Engineer: The binder covers one helix of the target, a colicin from Pseudomonadota, along with parts of the nearby loops.

The target sequence is MIFVTGLPDWLVACFRIALLGEIYQNIRAIAVGYSEGSELLIRYYLDREPTDFDRESAEIVITNLEAAITEVRLSKVDVECIYTSDLQRDLPPLSGFIYARREIS

The starting binder, an 80-residue minibinder, is SKEMKAHFKFMLEVLNLMIELAEKTGDKRLKKHGKVLKKALKRAYKEQDDRIYFISYVAAKLLGVPPPKDLREWAKEKLN

Predicted complex (target, then binder):
Amino acid sequence: MIFVTGLPDWLVACFRIALLGEIYQNIRAIAVGYSEGSELLIRYYLDREPTDFDRESAEIVITNLEAAITEVRLSKVDVECIYTSDLQRDLPPLSGFIYARREIS
Amino acid sequence: SKEMKAHFKFMLEVLNLMIELAEKTGDKRLKKHGKVLKKALKRAYKEQDDRIYFISYVAAKLLGVPPPKDLREWAKEKLN
């Protein structure tokens, strides 16, 4: 899957709605990969090994997102939850970040 | 709270009907979303999280509940 550089404005607007109330402290960042074929990868960078709570929370965001999208059909939606201790500036952004928490070093 | 408990019970009925409709019509995406929302509903209720009220908006959007009907009116028609 080859991701475009940058996220379309309509997708950013839909994610804004989909993420309301769905951010919690263990989420370091969320990167979104988007392809010209309307394929979507949502990647959570977490500060802990993923739990069922984390995976369920990501599924809720997908459901919220698909409810927000009315006239465009996504051909594929995948989610990844990844534990990482990497520096935030080194996290791969895919097509772009939609969320990044403030981190104090 | 008393209000949040009433909302929880109402939305559980609505989401069970959503899943039943999805099964009847063969809509696999809607069925998955209904199940995800049921888990979200139960988790929000356990945590007493006001996000529980947003679940009705998401459900209505997925069901295509048209104006002037709202989710409560839709459920009453299905529960008759």
């Amino acid at each position: 899957m080859i991701f475009v550089t940058g996220l379309p404005d309509w997708l950013v607007a839909c994610f804004r709605i989909a993420l309301l109330g769905e951010i919690y402290q263990n989420i370091r960042a969320i990167a979104v990969g988007y392809s010209e074929g309307s394929e979507l990868l949502i990647r959570y960078y977490l500060d802990r090994e993923p739990t069922d709570f984390d995976r369920e929370s990501a599924e809720i965001v997908i459901t919220n997102l698909e409810a927000a999208i009315t006239e465009v059909r996504l051909s594929k939606v995948d989610v990844e939850c990844i534990y990482t201790s990497d520096l935030q500036r080194d996290l791969p952004p895919l097509s772009g970040f939609i969320y990044a928490r403030r981190e104090i070093s | 709270s008393k209000e949040m408990k009433a909302h929880f019970k109402f939305m559980l009925e609505v989401l069970n009907l959503m899943i039943e409709l999805a099964e009847k019509t063969g809509d696999k995406r809607l069925k998955k979303h209904g199940k995800v929302l049921k888990k979200a509903l139960k988790r929000a209720y356990k945590e007493q999280d006001d996000r529980i009220y947003f679940i009705s908006y998401v459900a209505a959007k997925l069901l295509g509940v048209p104006p002037p009907k709202d989710l409560r009116e839709w459920a009453k028609e299905k529960l008759n």

Analyst: Every structure and effect on binding here comes from prediction, not from laboratory measurement.

Engineer: The first step is R29K+R43K, in binder helix 2. R29 forms a salt bridge with target E66, lies near R73 and hydrogen-bonds to L74's backbone. Binder R43 rests on target F53, hydrogen-bonding to its backbone and to S57. Is binding preserved, improved or reduced?

Analyst: Reduced, the prediction says. The lysines keep the E66 bridge and F53 packing, and binder K39 pairs with target E56, but those hydrogen bonds vanish. Lysine probably cannot replace arginine's branched set of donors. The start remains our template, the best design so far.

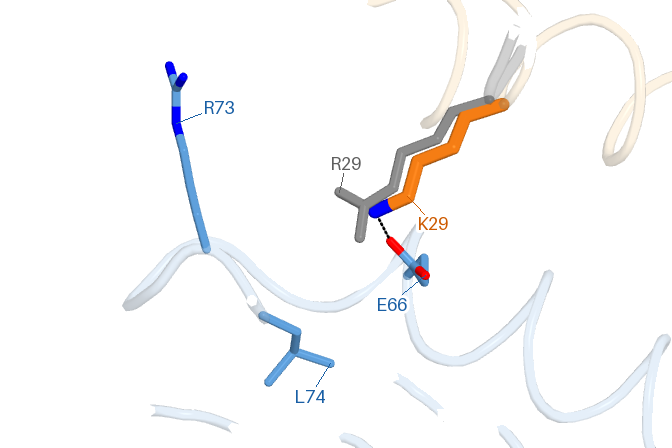
R29K is shown by target E66, R73 and L74, with the old side chain gray, the new one orange and target residues blue. Dashes in these pictures mark polar contacts in a single prediction; the description keeps to bonds found in a majority of the models.

Engineer: In helix 2, K32 pairs with target E59 and A40 sits against target I60. Does K32P+A40G give the target a stronger partner?

Analyst: No, a weaker predicted one. P32 loses the salt bridge and G40 only grazes I60, though binder R43 gains a bridge to target E56. Both proline and glycine tend to destabilize helices, which may contribute.

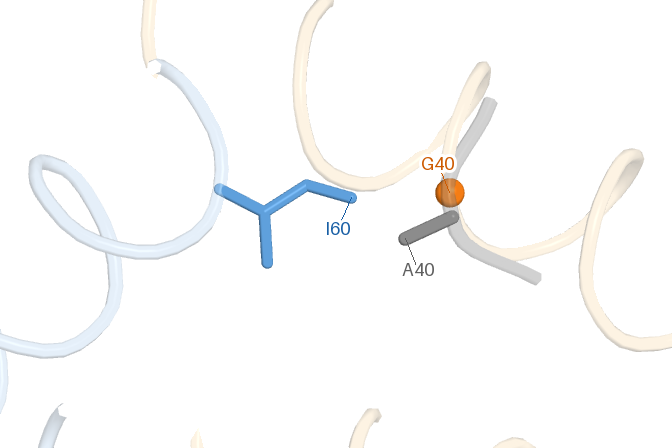
A40G is shown beside target I60.

Engineer: Binder H33 hydrogen-bonds to target T63 and lies against it and E66. Binder L37 also touches T63. Is binding better after H33P+L37E?

Analyst: It's predicted to be far worse, with no reliable placement of the binder. Proline may distort helix 2, while glutamate brings charge to a hydrophobic contact.

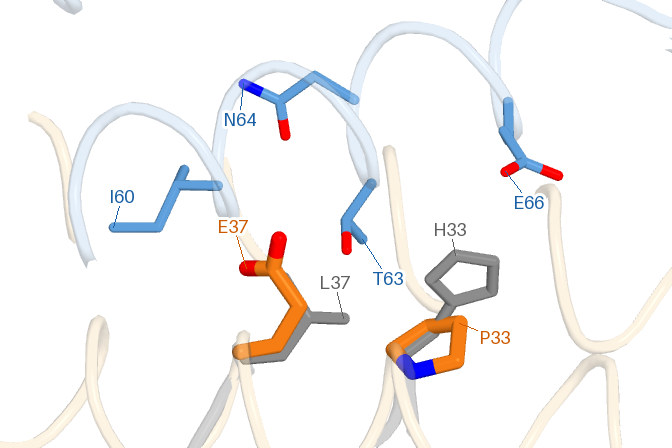
H33P+L37E is laid onto the template's pose by target I60, T63, N64 and E66.

Engineer: R29F+Y57F replaces the arginine near target E66, R73 and L74, plus a helix 3 tyrosine without lasting target contact. What happens to binding?

Analyst: It improves in the model, making this the template. F29 lies against E66 and R73. Binder V36 gains contact with target T63 and binder R43 bridges to target E56, while K32 loses its bridge. Relieving repulsion from R73 plausibly helps, but Y57F could contribute too.

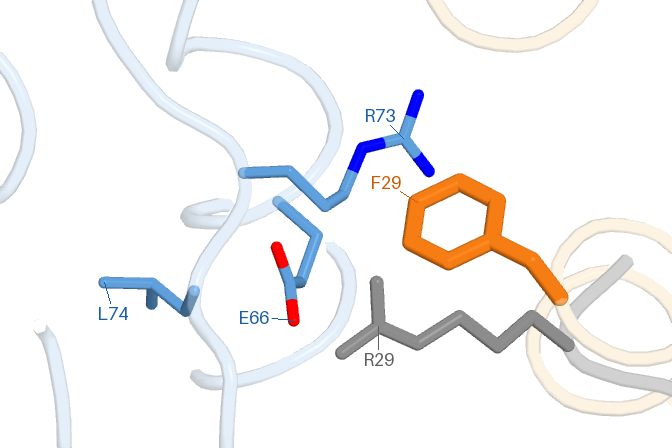
R29F is shown with target E66, R73 and L74.

Engineer: F29L+V58I changes that ring on target E66 and R73, and a helix 3 valine touching target N64. Is this a stronger partner?

Analyst: No, it's expected to be much weaker. I58 reaches target A67 as well as N64, but L29 makes no stable contact and binder V36 loses target T63. Leucine may lack the reach needed at 29.

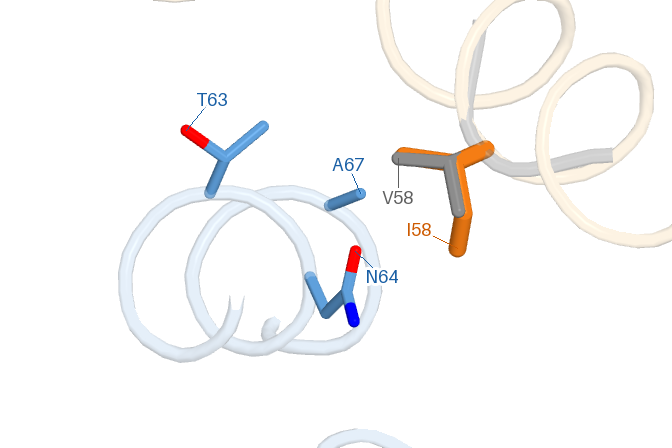
V58I is shown with target T63, N64 and A67.

Engineer: E47, in binder helix 2, just brushes target F53. Is binding better after E47L, or not?

Analyst: Better, by prediction, and L47 joins the template. It still only brushes F53, so the contacts don't explain the gain.

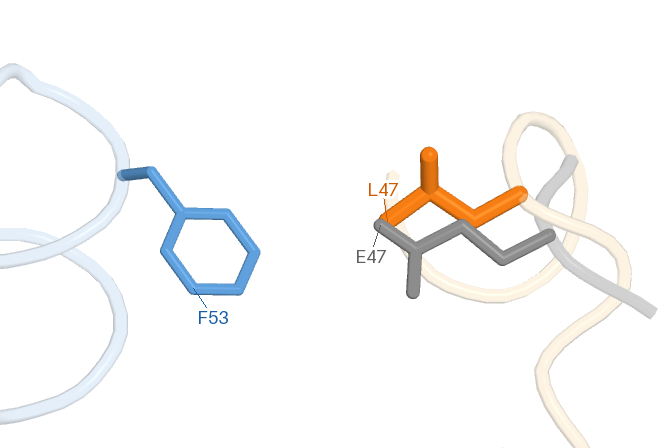
E47L is shown near target F53.

Engineer: A40K+E73D changes the alanine against target I60 and a helix 4 residue off the interface. Does binding hold, rise or fall?

Analyst: Predicted binding falls sharply. K40 touches I60 and pairs with target E22, but binder R43 loses its hydrogen bonds to target F53 and S57. The longer side chain may displace that arginine, one turn away.

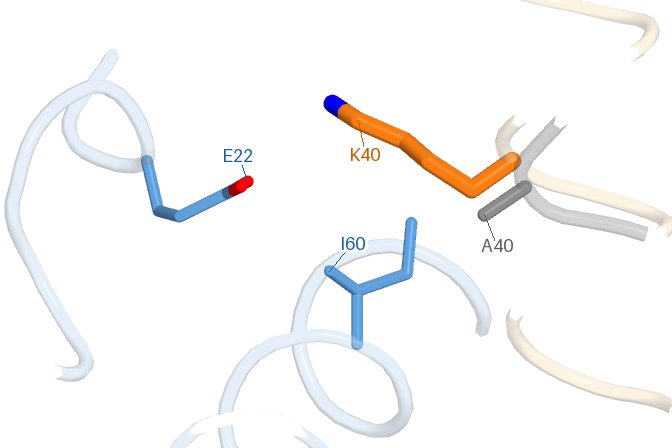
A40K is shown with target E22 and I60.

Engineer: A40K+K76E replaces the same alanine on I60, along with another noncontacting helix 4 residue. Does that make a stronger partner?

Analyst: No, a far weaker one in the model. The same bridge forms and the same hydrogen bonds disappear. The repetition implicates A40K, although it never appears alone: a new salt bridge may cost more than it brings.

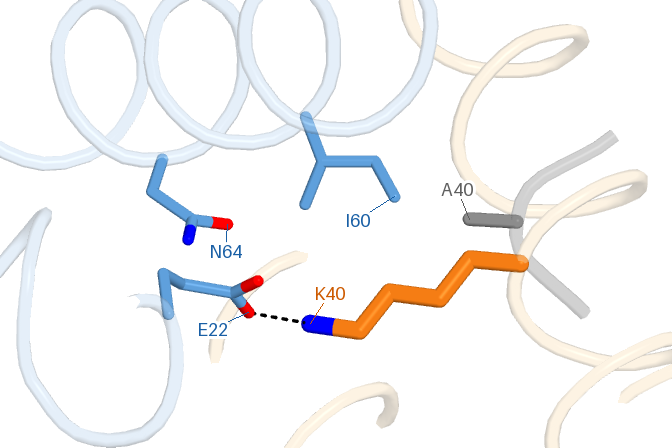
A40K is shown with target E22, I60 and N64.

Engineer: In the template, F29 touches target E66 and L47 skims target F53. Is binding better after F29L+L47A?

Analyst: No, computed binding is worse. Neither replacement keeps a steady contact, and binder R51 shifts its hydrogen bond from the backbone of target L20 to G21. Smaller side chains probably cover too little surface.

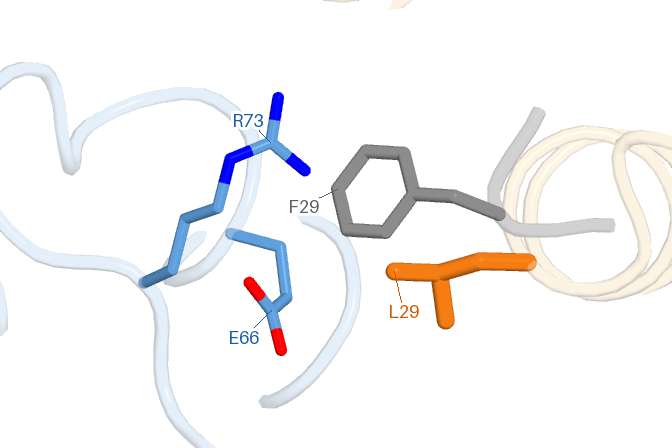
F29L is shown with target E66 and R73.

Engineer: F29W+L47R enlarges those same residues by E66 and F53. Is binding preserved, improved or reduced?

Analyst: Reduced, as modelled, even though W29 lies against target E66 and R73, and R47 against F53. These contacts offer no clear explanation.

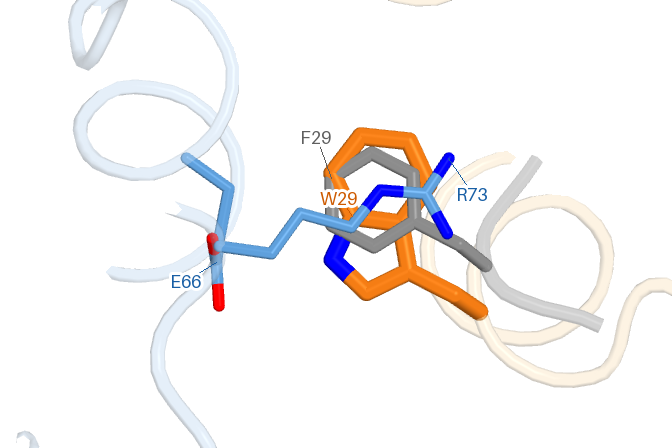
F29W is shown with target E66 and R73.

Engineer: F10E+A75L alters binder helices 1 and 4, where neither residue has regular contact with the target. Does the target get a stronger partner?

Analyst: Yes, a stronger predicted partner, and both mutations enter the template. Both remain off the interface, while binder K39 gains a bridge to target E59 and binder R51 loses one to target E22. The effect may be indirect, through the binder's fold, and neither mutation can be credited alone.

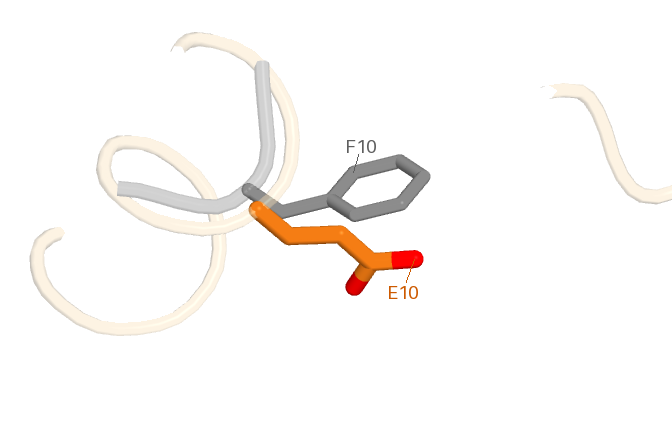
F10E is shown with no target residue close enough to draw.

Engineer: V36, in binder helix 2, nestles among target E59, I60 and T63. Is binding better after V36K?

Analyst: It's far worse in the prediction, which finds no convincing bound arrangement. A long, charged side chain probably cannot fit where compact valine does.

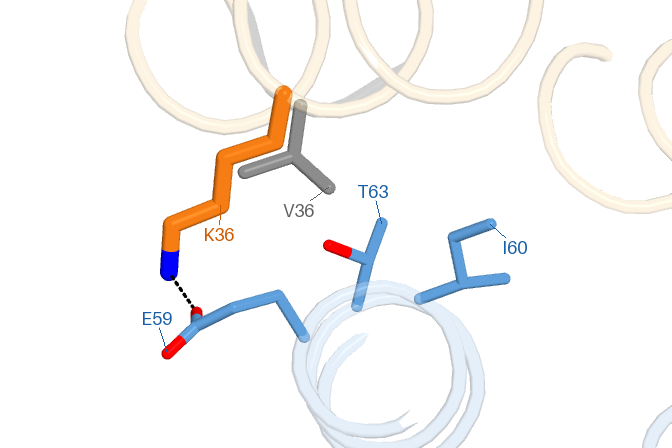
V36K is shown with target E59, I60 and T63.

Engineer: R43Y+V58K replaces the arginine holding target F53, E56 and S57, and the valine against target N64. How does binding fare?

Analyst: It's predicted to drop steeply, leaving the binder's position uncertain. Tyrosine cannot make arginine's salt bridge, and lysine may crowd N64. Either could be responsible.

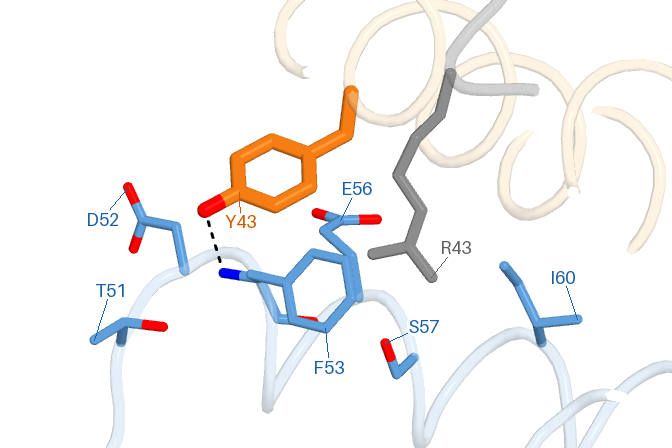
R43Y is shown with target T51, D52, F53, E56, S57 and I60.

Engineer: H33R+R43E changes that arginine and the histidine on target T63 and E66. Is the result a stronger partner?

Analyst: No, a much weaker one is predicted, without a dependable pose. Glutamate at 43 may repel target E56, and arginine may be too long for histidine's place.

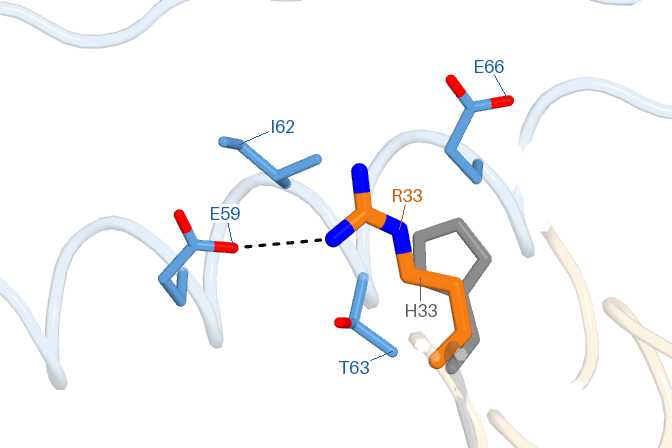
H33R is shown with target E59, I62, T63 and E66.

Engineer: R43N alone replaces the arginine at target F53, E56 and S57. Is binding better, or not?

Analyst: Not better; it's computed to be far worse. N43 only hydrogen-bonds to E56, and new salt bridges from binder K39 and R51 don't compensate. This isolates position 43, where arginine's reach, charge and hydrogen bonding seem to work together.

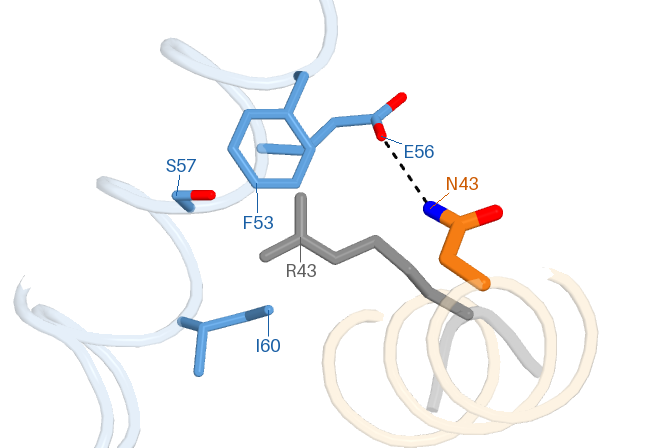
R43N is shown with target F53, E56, S57 and I60.

Engineer: H33T+R51Y changes the histidine on target T63 and E66, and the helix 3 arginine that touches target G21 and hydrogen-bonds to L20's backbone. Is binding preserved, improved or reduced?

Analyst: Greatly reduced in the model, with no trustworthy docking. Threonine may fall short of T63, and tyrosine may suit the loop poorly, but their effects can't be separated.

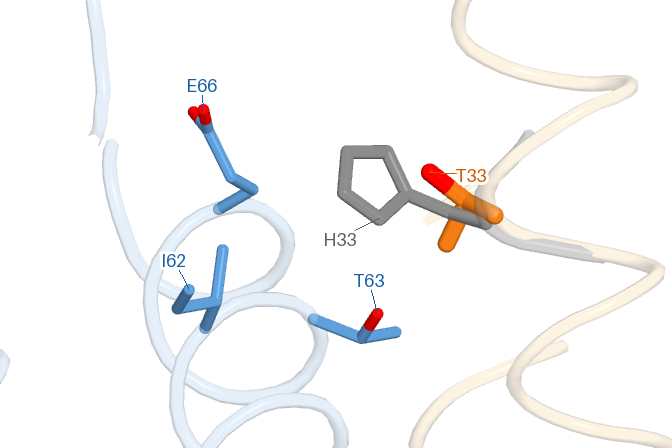
H33T is laid onto the template's pose by target I62, T63 and E66.

Engineer: Which design is best overall?

Analyst: The one carrying F10E+R29F+E47L+Y57F+A75L, predicted to bind far better than the start, with a confidently modelled interface.

Its sequence is SKEMKAHFKEMLEVLNLMIELAEKTGDKFLKKHGKVLKKALKRAYKLQDDRIYFISFVAAKLLGVPPPKDLREWLKEKLN

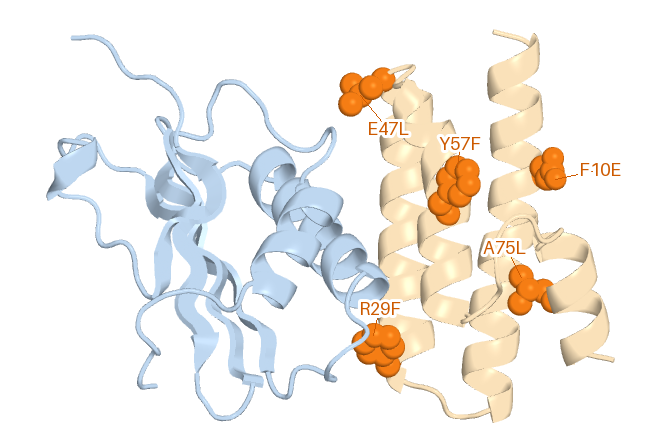
The final complex shows the target in pale blue and the binder in pale orange, with side chains that differ from the start as orange spheres.

Engineer: So what does this target want from a binder?

Analyst: The predictions favor compact side chains along the middle of the target helix, with larger ones toward its ends. Single mutations give the clearest support to binder V36, against target E59, I60 and T63, and binder R43, against target F53, E56 and S57. Leucine also beats glutamate at binder position 47.

Paired mutations suggest, less firmly, that the binder should keep F29 by target E66 and R73, hydrogen-bonding H33 and hydrophobic L37 on target T63, and small A40 on target I60. Binder helix 3 completes the interface, with R51 at the target's L20–G21 loop, V58 on target N64, and K61 and L62 on target A67.

The predictions disfavor proline or glycine in helix 2, lysine at 36 or 40, and any tested replacement of R43, even when new salt bridges appear in exchange.